Minibinder variants against a Cupriavidus DUF4351 domain-containing protein

The binder covers a mostly hydrophobic surface near the N-terminus of the DUF4351 domain-containing protein from Cupriavidus. Two target helices and the loops leading into them form this patch, which mixes aliphatic and aromatic side chains with several charged ones.

Target sequence: MREPRLDNLVAAVFRFENATSEETLLDTVRWLRRRVADNPVLSNTFVRWLKDVGSPHRHAGLDFTNVHNLMEAEMSLSTNIARWKANYRLEGLQEGRLEGLQEGRQEGLQQGQAMMLRNMLAKRFGPLPAELETRLNGASAEQLQAWGERLLSAQHLADVFEA

Starting binder, a helical protein of 71 residues: SVTLAEIYERSESSKFVIYIAFFLFEELRKQGASIEEAIEEAMEELVGDFPAEVRRKVRRRLRRRVREALQ

Modelled complex:
Amino acid sequence: MREPRLDNLVAAVFRFENATSEETLLDTVRWLRRRVADNPVLSNTFVRWLKDVGSPHRHAGLDFTNVHNLMEAEMSLSTNIARWKANYRLEGLQEGRLEGLQEGRQEGLQQGQAMMLRNMLAKRFGPLPAELETRLNGASAEQLQAWGERLLSAQHLADVFEA
Amino acid sequence: SVTLAEIYERSESSKFVIYIAFFLFEELRKQGASIEEAIEEAMEELVGDFPAEVRRKVRRRLRRRVREALQ
């Protein structure tokens, strides 16, 4: 569902990049199509963007190779969702797979955030103690983001990890 | 979920915002806009309703990216 308070093109880019479900991806592309319907320059720009960032595996393996406009992008996502819903009743085991895919996406995001934060910390403060390496590897995405924010103003390594 | 504060903060430093801005700049250039027209139109379309400080930082980064592309 669309979020009225975040009604701008940059927000749509961030929603797409951070989406955890195909329905969120669809809602975002649908919003973009309507927002730029009468602007061919913007429409072409976002089609290029979708092809550059929408092909990676992070978004459930969606393929935008043959998409030439935002309507086709929206139809492609809608078809994938409809196909998924139609198969749900026939494969009771797929419910566990959906949860596993969402967990895998969250773990991938966590691993990427941890690696980025680790590299920034090591560059600024030198090699990290093994205890902090373990904490980084086990931290949630929310914890990693919080620590990254503290890094902006930290003078010492301990300032990042609280207290 | 993503808040307006996070969008503004990330827009100042995000590679993704400059990627989109530069793509839009290129499309506007294909349509005949001058370099300065394309920069200002891209800024207006993407961050025109953002706080002035955010717009200044994004514009500076877009201008740098454009200069690099012209070399």
């Amino acid at each position: 569902m669309r979020e009225p308070r975040l009604d701008n093109l940059v927000a749509a880019v961030f929603r797409f990049e951070n989406a955890t479900s195909e329905e969120t991806l669809l809602d975002t592309v649908r919003w973009l199509r309507r927002r730029v319907a009468d602007n061919p320059v913007l429409s072409n720009t976002f089609v290029r963007w979708l092809k550059d960032v929408g092909s990676p595996h992070r978004h459930a393996g969606l393929d935008f190779t043959n998409v030439h406009n935002l309507m086709e992008a929206e139809m492609s996502l809608s078809t994938n969702i409809a196909r998924w819903k139609a198969n749900y009743r026939l494969e009771g085991l797929q419910e566990g797979r959906l949860e596993g895919l969402q967990e895998g996406r969250q773990e991938g995001l966590q691993q990427g955030q941890a690696m980025m934060l680790r590299n920034m910390l090591a560059k600024r403060f030198g090699p990290l103690p093994a205890e902090l390496e373990t904490r980084l590897n086990g931290a949630s995405a929310e914890q990693l983001q919080a620590w990254g924010e503290r890094l902006l103003s930290a003078q010492h390594l301990a300032d990042v990890f609280e207290a | 979920s993503v808040t307006l504060a996070e969008i503004y903060e990330r827009s100042e430093s995000s590679k993704f915002v400059i990627y989109i801005a530069f793509f839009l700049f290129e499309e506007l250039r294909k349509q005949g806009a001058s370099i300065e027209e394309a920069i200002e139109e891209a800024m207006e379309e993407l961050v025109g309703d953002f706080p002035a400080e955010v717009r200044r930082k994004v514009r500076r980064r877009l201008r740098r990216r454009v200069r690099e592309a012209l070399q």

All structures and binding outcomes described here are computational predictions, not measured results. Each variant is made from the best design so far, called the template, and compared with it. Changes are always to binder residues.

1. I20→L and E45→D are made together. In the starting template, I20 on binder helix 2 sits against target V13, F46 and W49, while E45 on helix 3 touches target L42. The variant is disfavored by the calculation. No reliable bound arrangement emerges, so its contacts are unknown. Both changes look conservative, but moving a branch or shortening a side chain can spoil a close fit, and either could be responsible.

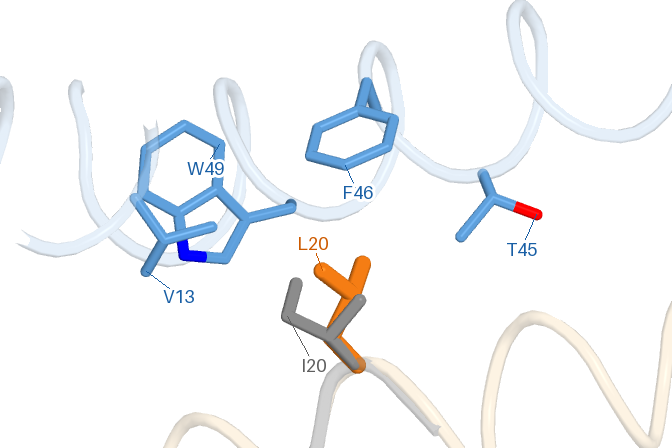
I20→L laid onto the template's pose near target V13, F46 and W49, with the old side chain gray, the new one orange and target residues blue. In every panel, a dashed line is a polar contact in that particular model; the text follows the consensus of the predictions, so the two can differ.

2. R10→M and E27→L replace two charged residues with hydrophobic ones. R10 on helix 1 lies against target F14, and E27 on helix 2 forms a salt bridge with target R48. The calculation strongly disfavors the pair and cannot place the binder with confidence. Leucine cannot make the salt bridge, which may account for part of the loss.

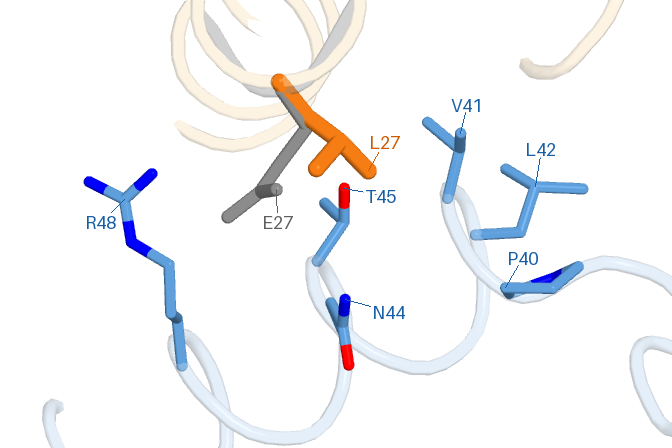
E27→L in the double variant, laid onto the template's pose near target V41, N44, T45 and R48.

3. E27→L is made alone, removing the acid that pairs with target R48 while keeping binder R10. This is disfavored, though less severely than the double change. The binder's placement is again uncertain. The glutamate appears useful in itself, probably for its charge and polarity, and the gap between the two variants suggests that R10→M adds a cost of its own.

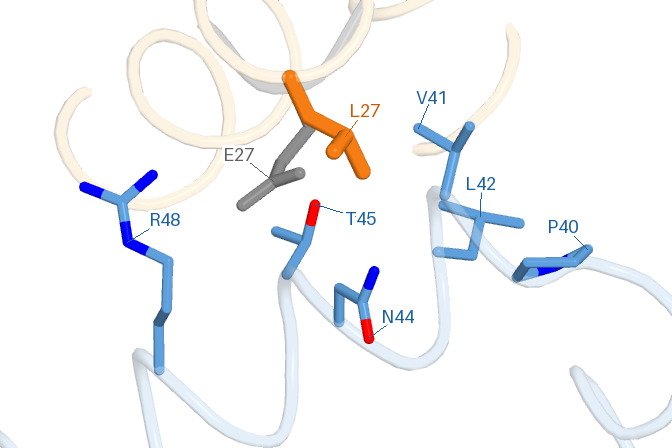
E27→L alone, laid onto the template's pose near target V41, N44, T45 and R48.

4. E45→M on helix 3 comes with V54→A on helix 4. E45 touches target L42, whereas V54 has no lasting contact with the target. The variant is favored by the calculation and becomes the template, with both changes carried forward. M45 covers target V41 as well as L42, and A54 stays out of the interface. The binder also shifts, bringing its I7 and L46 onto target V10 and easing its Q31 away from target V41. Methionine plausibly suits this nonpolar spot better than an acid does, although its effect is not separated from that of A54.

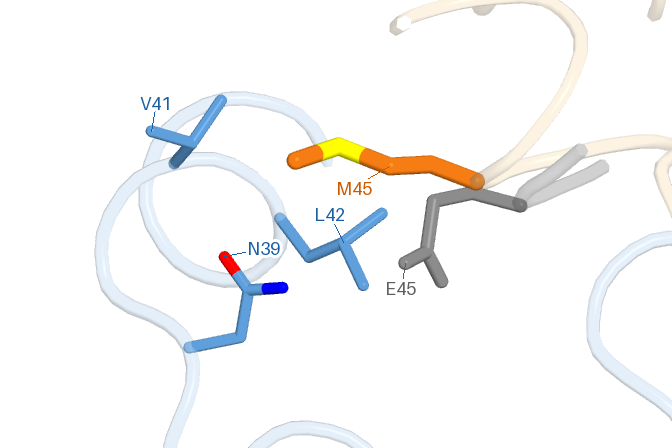
E45→M beside target N39, V41 and L42.

5. L4→D and L28→K put charges in place of two leucines. L4 on helix 1 rests on target L6, and L28 on helix 2 rests on target V41. This combination is strongly disfavored. The model gives no dependable complex to inspect. A likely reason is that charged groups lose hydration against aliphatic partners and get nothing in return, but the share of each change is unknown.

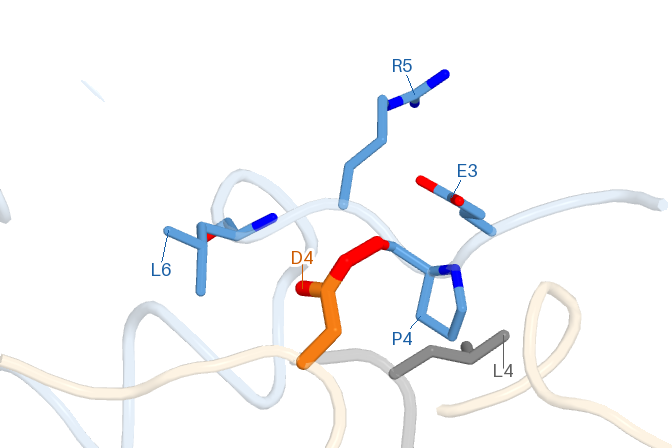
L4→D beside target E3, P4, R5 and L6.

6. F23→L trims an aromatic residue on helix 2 that contacts target R48, W49 and D52. The calculation favors the change, and L23 enters the template. Leucine keeps the contacts with R48 and W49 and gives up the one with D52. It may fit more easily beside the tryptophan, or spare the aspartate a nonpolar neighbor. Touching more target residues does not necessarily improve predicted binding.

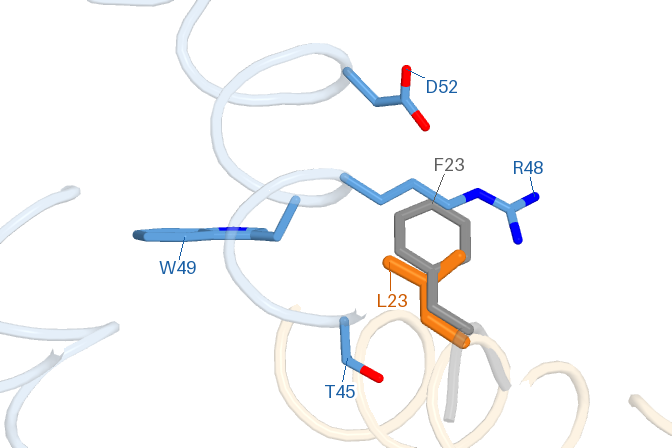
F23→L among target T45, R48, W49 and D52.

7. I7→V on helix 1 is paired with Q31→E on helix 2. In this template, I7 only grazes target V10 and F14, and Q31 is just within reach of target V41. The calculation is indifferent, so neither change is kept. V7 settles on target V10 and E31 on target V41. Modest changes at such light contacts seem to matter little, unless their effects cancel.

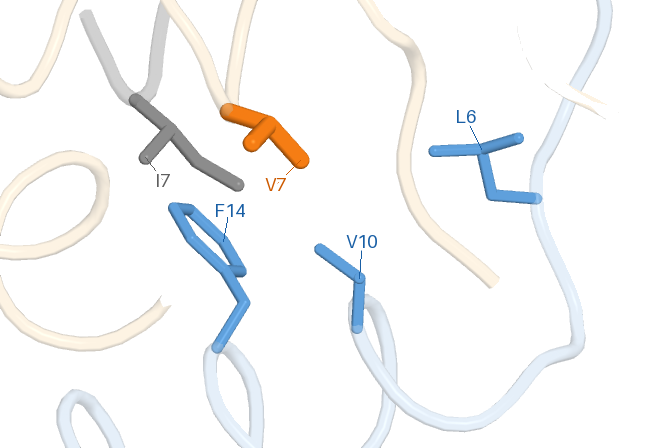
I7→V near target L6, V10 and F14.

8. E27→R reverses a charge, and M45→A shortens a hydrophobic side chain. E27 now lies against target V41, while M45 spans target V41 and L42. The result is disfavored by the calculation. R27 reaches target V41 and N44, and binder F16 picks up target W49, but A45 holds only L42. Thinner cover of the nonpolar patch could explain the loss, as could a positive charge in the neighborhood of target R48.

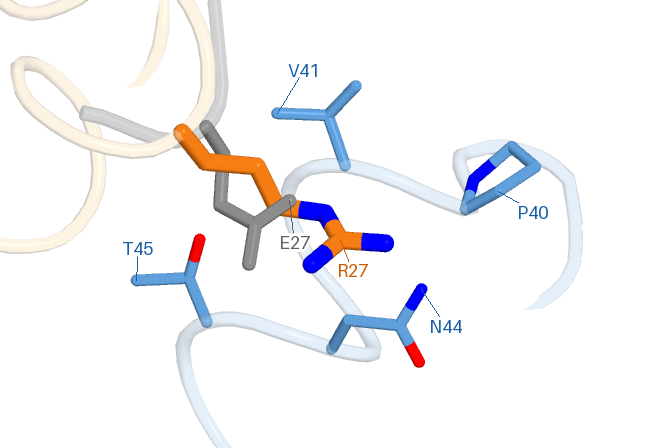
E27→R beside target P40, V41, N44 and T45.

9. S13→I and F50→H alter helix 1 and the loop after helix 3. S13 touches target F14, and F50 touches target V10. The calculation disfavors this variant. The binder moves, leaving I13 without a stable partner, while H50 meets target N8 and V10. Histidine may be a poorer match for valine than phenylalanine is, but the lost contact at position 13 and the movement itself are also candidates.

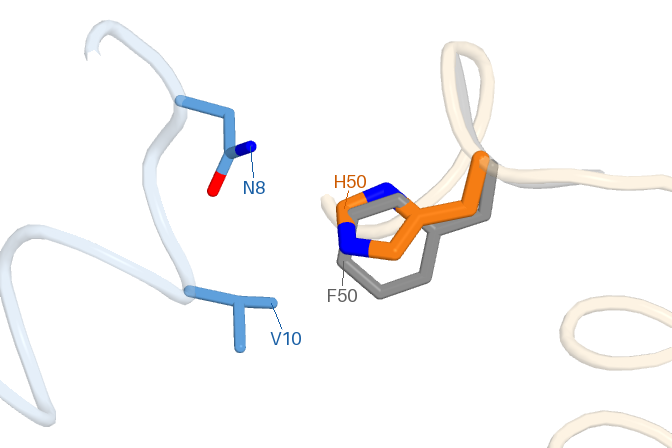
F50→H near target N8 and V10, with the old binder laid onto the new pose.

10. L23→M and E27→K fall one turn apart on helix 2. L23 lies against target R48 and W49, and E27 against target V41. Together they are strongly disfavored. M23 contacts target T45 and R48 but leaves W49, and although K27 stays on target V41, binder L28 loses it. Weaker hydrophobic packing may contribute. As in variant 8, a positive residue at position 27 accompanies a loss, though neither variant tests it alone.

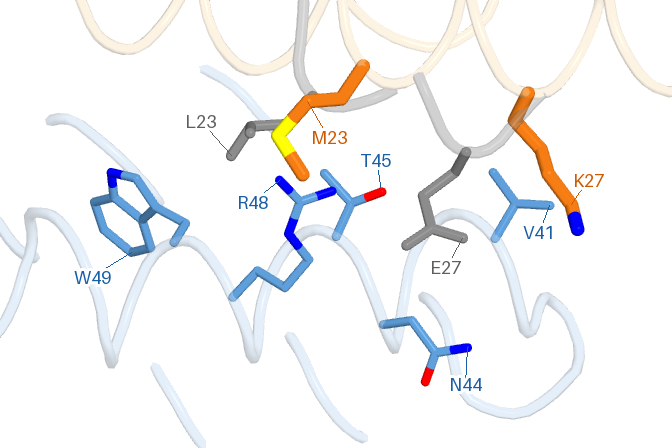
L23→M and E27→K facing target V41, N44, T45, R48 and W49.

11. M45→V is combined with D49→H. M45 covers target V41 and L42, and D49, in the loop after helix 3, only brushes target N8. The variant is neither favored nor disfavored, and the template stands. H49 packs against N8 and hydrogen-bonds to it, while V45 retains only L42. Elsewhere, binder Q31 regains target V41 and binder L24 loses target T45. The gains and losses may simply offset one another.

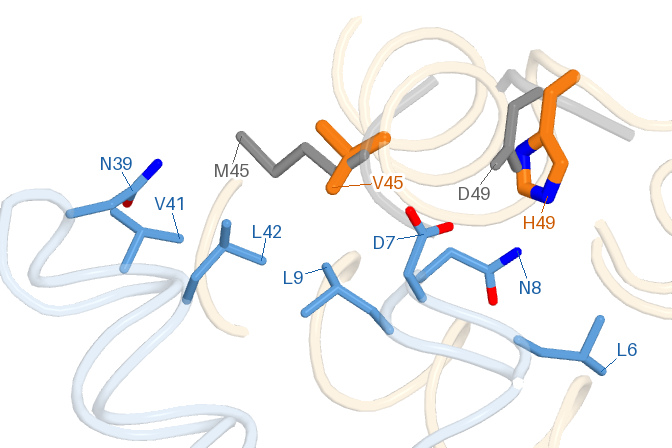
M45→V and D49→H near target N8, L9, V41 and L42.

12. L46→M changes a helix 3 residue that sits against target L9 and V10. This single change is disfavored by the calculation. Methionine keeps V10 but no longer touches L9. Hydrophobic character alone appears insufficient here, and the branched leucine probably covers the two target side chains better than a narrow, flexible chain can.

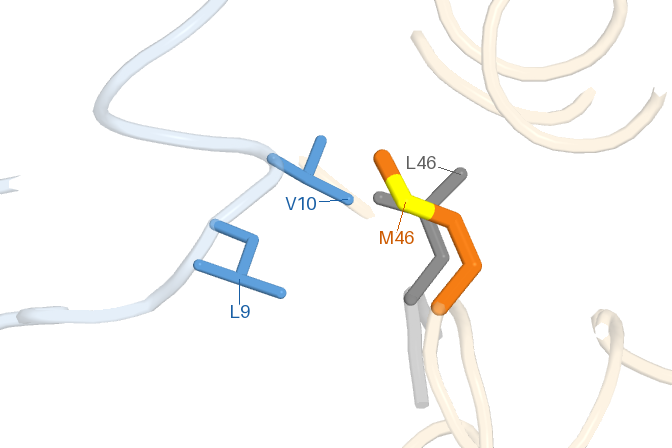
L46→M beside target L9 and V10.

13. F16→T puts a small polar residue near the start of helix 2, where the phenylalanine ring lies against target E17. The calculation strongly favors it, and T16 joins the template. Threonine hydrogen-bonds to E17 and packs against target V13, E17 and W49. Its two-sided chemistry is the likely reason: the hydroxyl gives the carboxylate a partner that the ring cannot supply, while the methyl group suits the nonpolar neighbors.

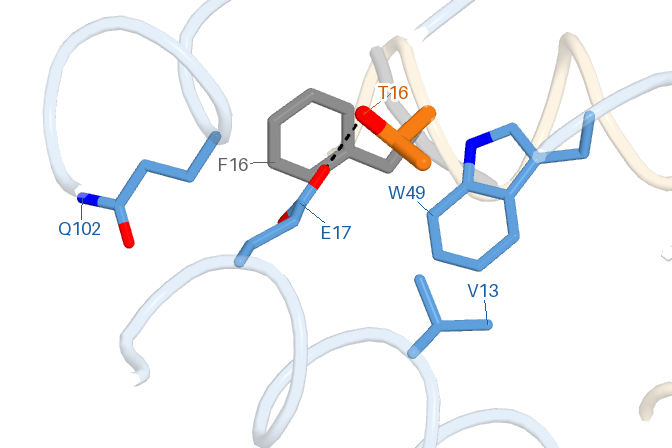
F16→T among target V13, E17, W49 and Q102.

14. L46→F and F50→L exchange side chains between helix 3 and the following loop. L46 contacts target L9 and V10, and F50 contacts target V10. The calculation shows no clear preference, and the exchange is not kept. The new ring at position 46 reaches target L9, V10, V13 and F46, while L50 stays on V10. Its wider reach may be balanced by the smaller residue at position 50, but the contacts do not settle this.

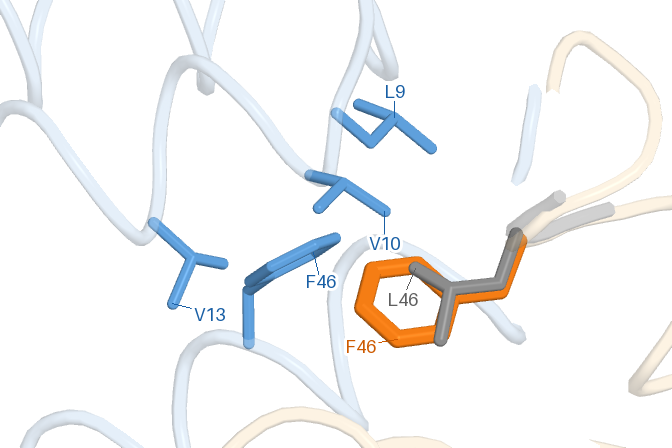
Binder L46→F among target L9, V10, V13 and F46.

15. L24→I moves the branch point of a helix 2 residue that touches target V41, L42 and T45. Predicted binding is essentially unchanged, so L24 stays. I24 keeps L42 and T45 but not V41, and binder E27 loses both its contact with target V41 and its hydrogen bond to target N44. The contacts do not explain why these losses cost so little.

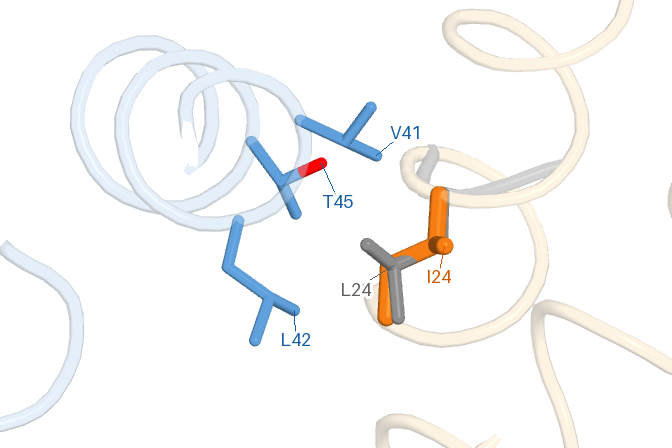
L24→I near target V41, L42 and T45, with the old binder laid onto the new pose.

16. I7→Y enlarges a helix 1 residue that now packs against target V10, A11 and F14. The variant comes out level with the template and is not carried forward. Tyrosine keeps those partners, adds target L6, and hydrogen-bonds to target N8 and the backbone of A11. Binder S11 also gains target F14. There seems to be room for a ring, but the new hydrogen bonds may only repay the cost of taking polar groups out of water.

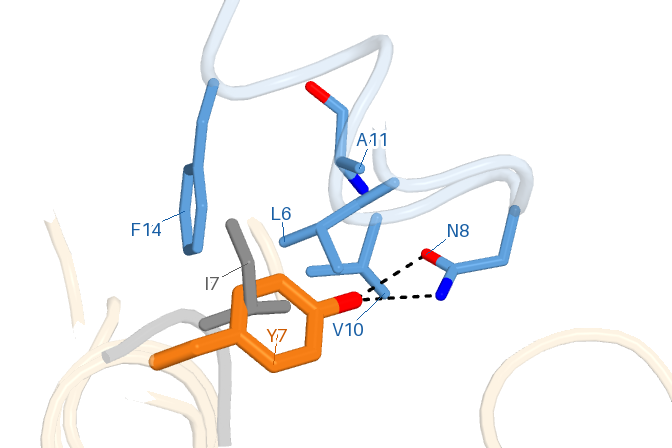
I7→Y among target L6, N8, V10, A11 and F14.

17. I7→N and L23→Q replace two aliphatic side chains with amides. I7 contacts target V10, A11 and F14, and L23 contacts target T45, R48 and W49. The pair is strongly disfavored by the calculation. N7 retains only F14, and Q23 only R48. The loosening spreads, as binder L4 leaves target L6 and binder S14 and V17 leave target F14. The amides probably fail to sustain the hydrophobic packing, though the loss cannot be assigned to either one.

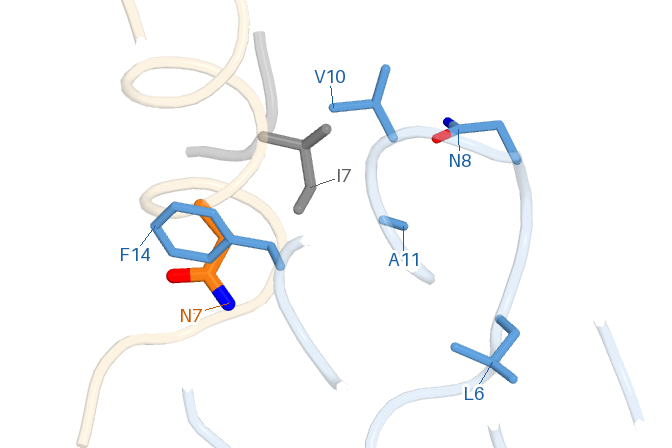
I7→N near target L6, N8, V10, A11 and F14.

The best design overall is variant 13, which carries F16→T, F23→L, E45→M and V54→A. The calculation strongly favors it over the start and models its interface with confidence.

Final sequence: SVTLAEIYERSESSKTVIYIAFLLFEELRKQGASIEEAIEEAMEMLVGDFPAEARRKVRRRLRRRVREALQ

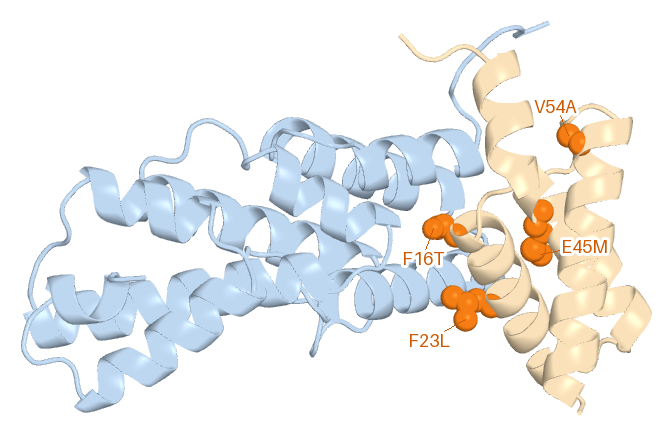
The whole final complex, with the target pale blue, the binder pale orange and the side chains that differ from the start as orange spheres.

The predictions favor a binder that lays well-fitted hydrophobic side chains across both target helices. Binder I20 and L23 meet the area around target W49, while binder L24, L28 and M45 cover the patch formed by target V41 and L42. Binder L4, I7, V17, L46 and F50 cover the stretch from target L6 to F14. Leucine is preferred to phenylalanine at position 23 and to methionine at position 46. Position 24 also accepts isoleucine, and position 7 accepts tyrosine or, in a paired change, valine.

Beside the target's charged residues, the predictions favor complementary polar groups. The clearest case is threonine at binder position 16, hydrogen-bonded to target E17. In the final model, binder R10 also pairs with target E17, binder Y19 hydrogen-bonds to target D52, and binder E26 pairs with target R48, although Y19 and E26 are never varied. Glutamate remains the favored choice at binder position 27, where it hydrogen-bonds to target N44.

The changes to avoid, by calculation, are a phenyl ring against target E17 and the loss of the acid at binder position 27. Paired changes also argue against charges at binder positions 4 and 28 and amides at positions 7 and 23. Extra contacts alone do not reliably improve predicted binding, which appears to depend more on matching each side chain's shape and polarity to the surface it meets.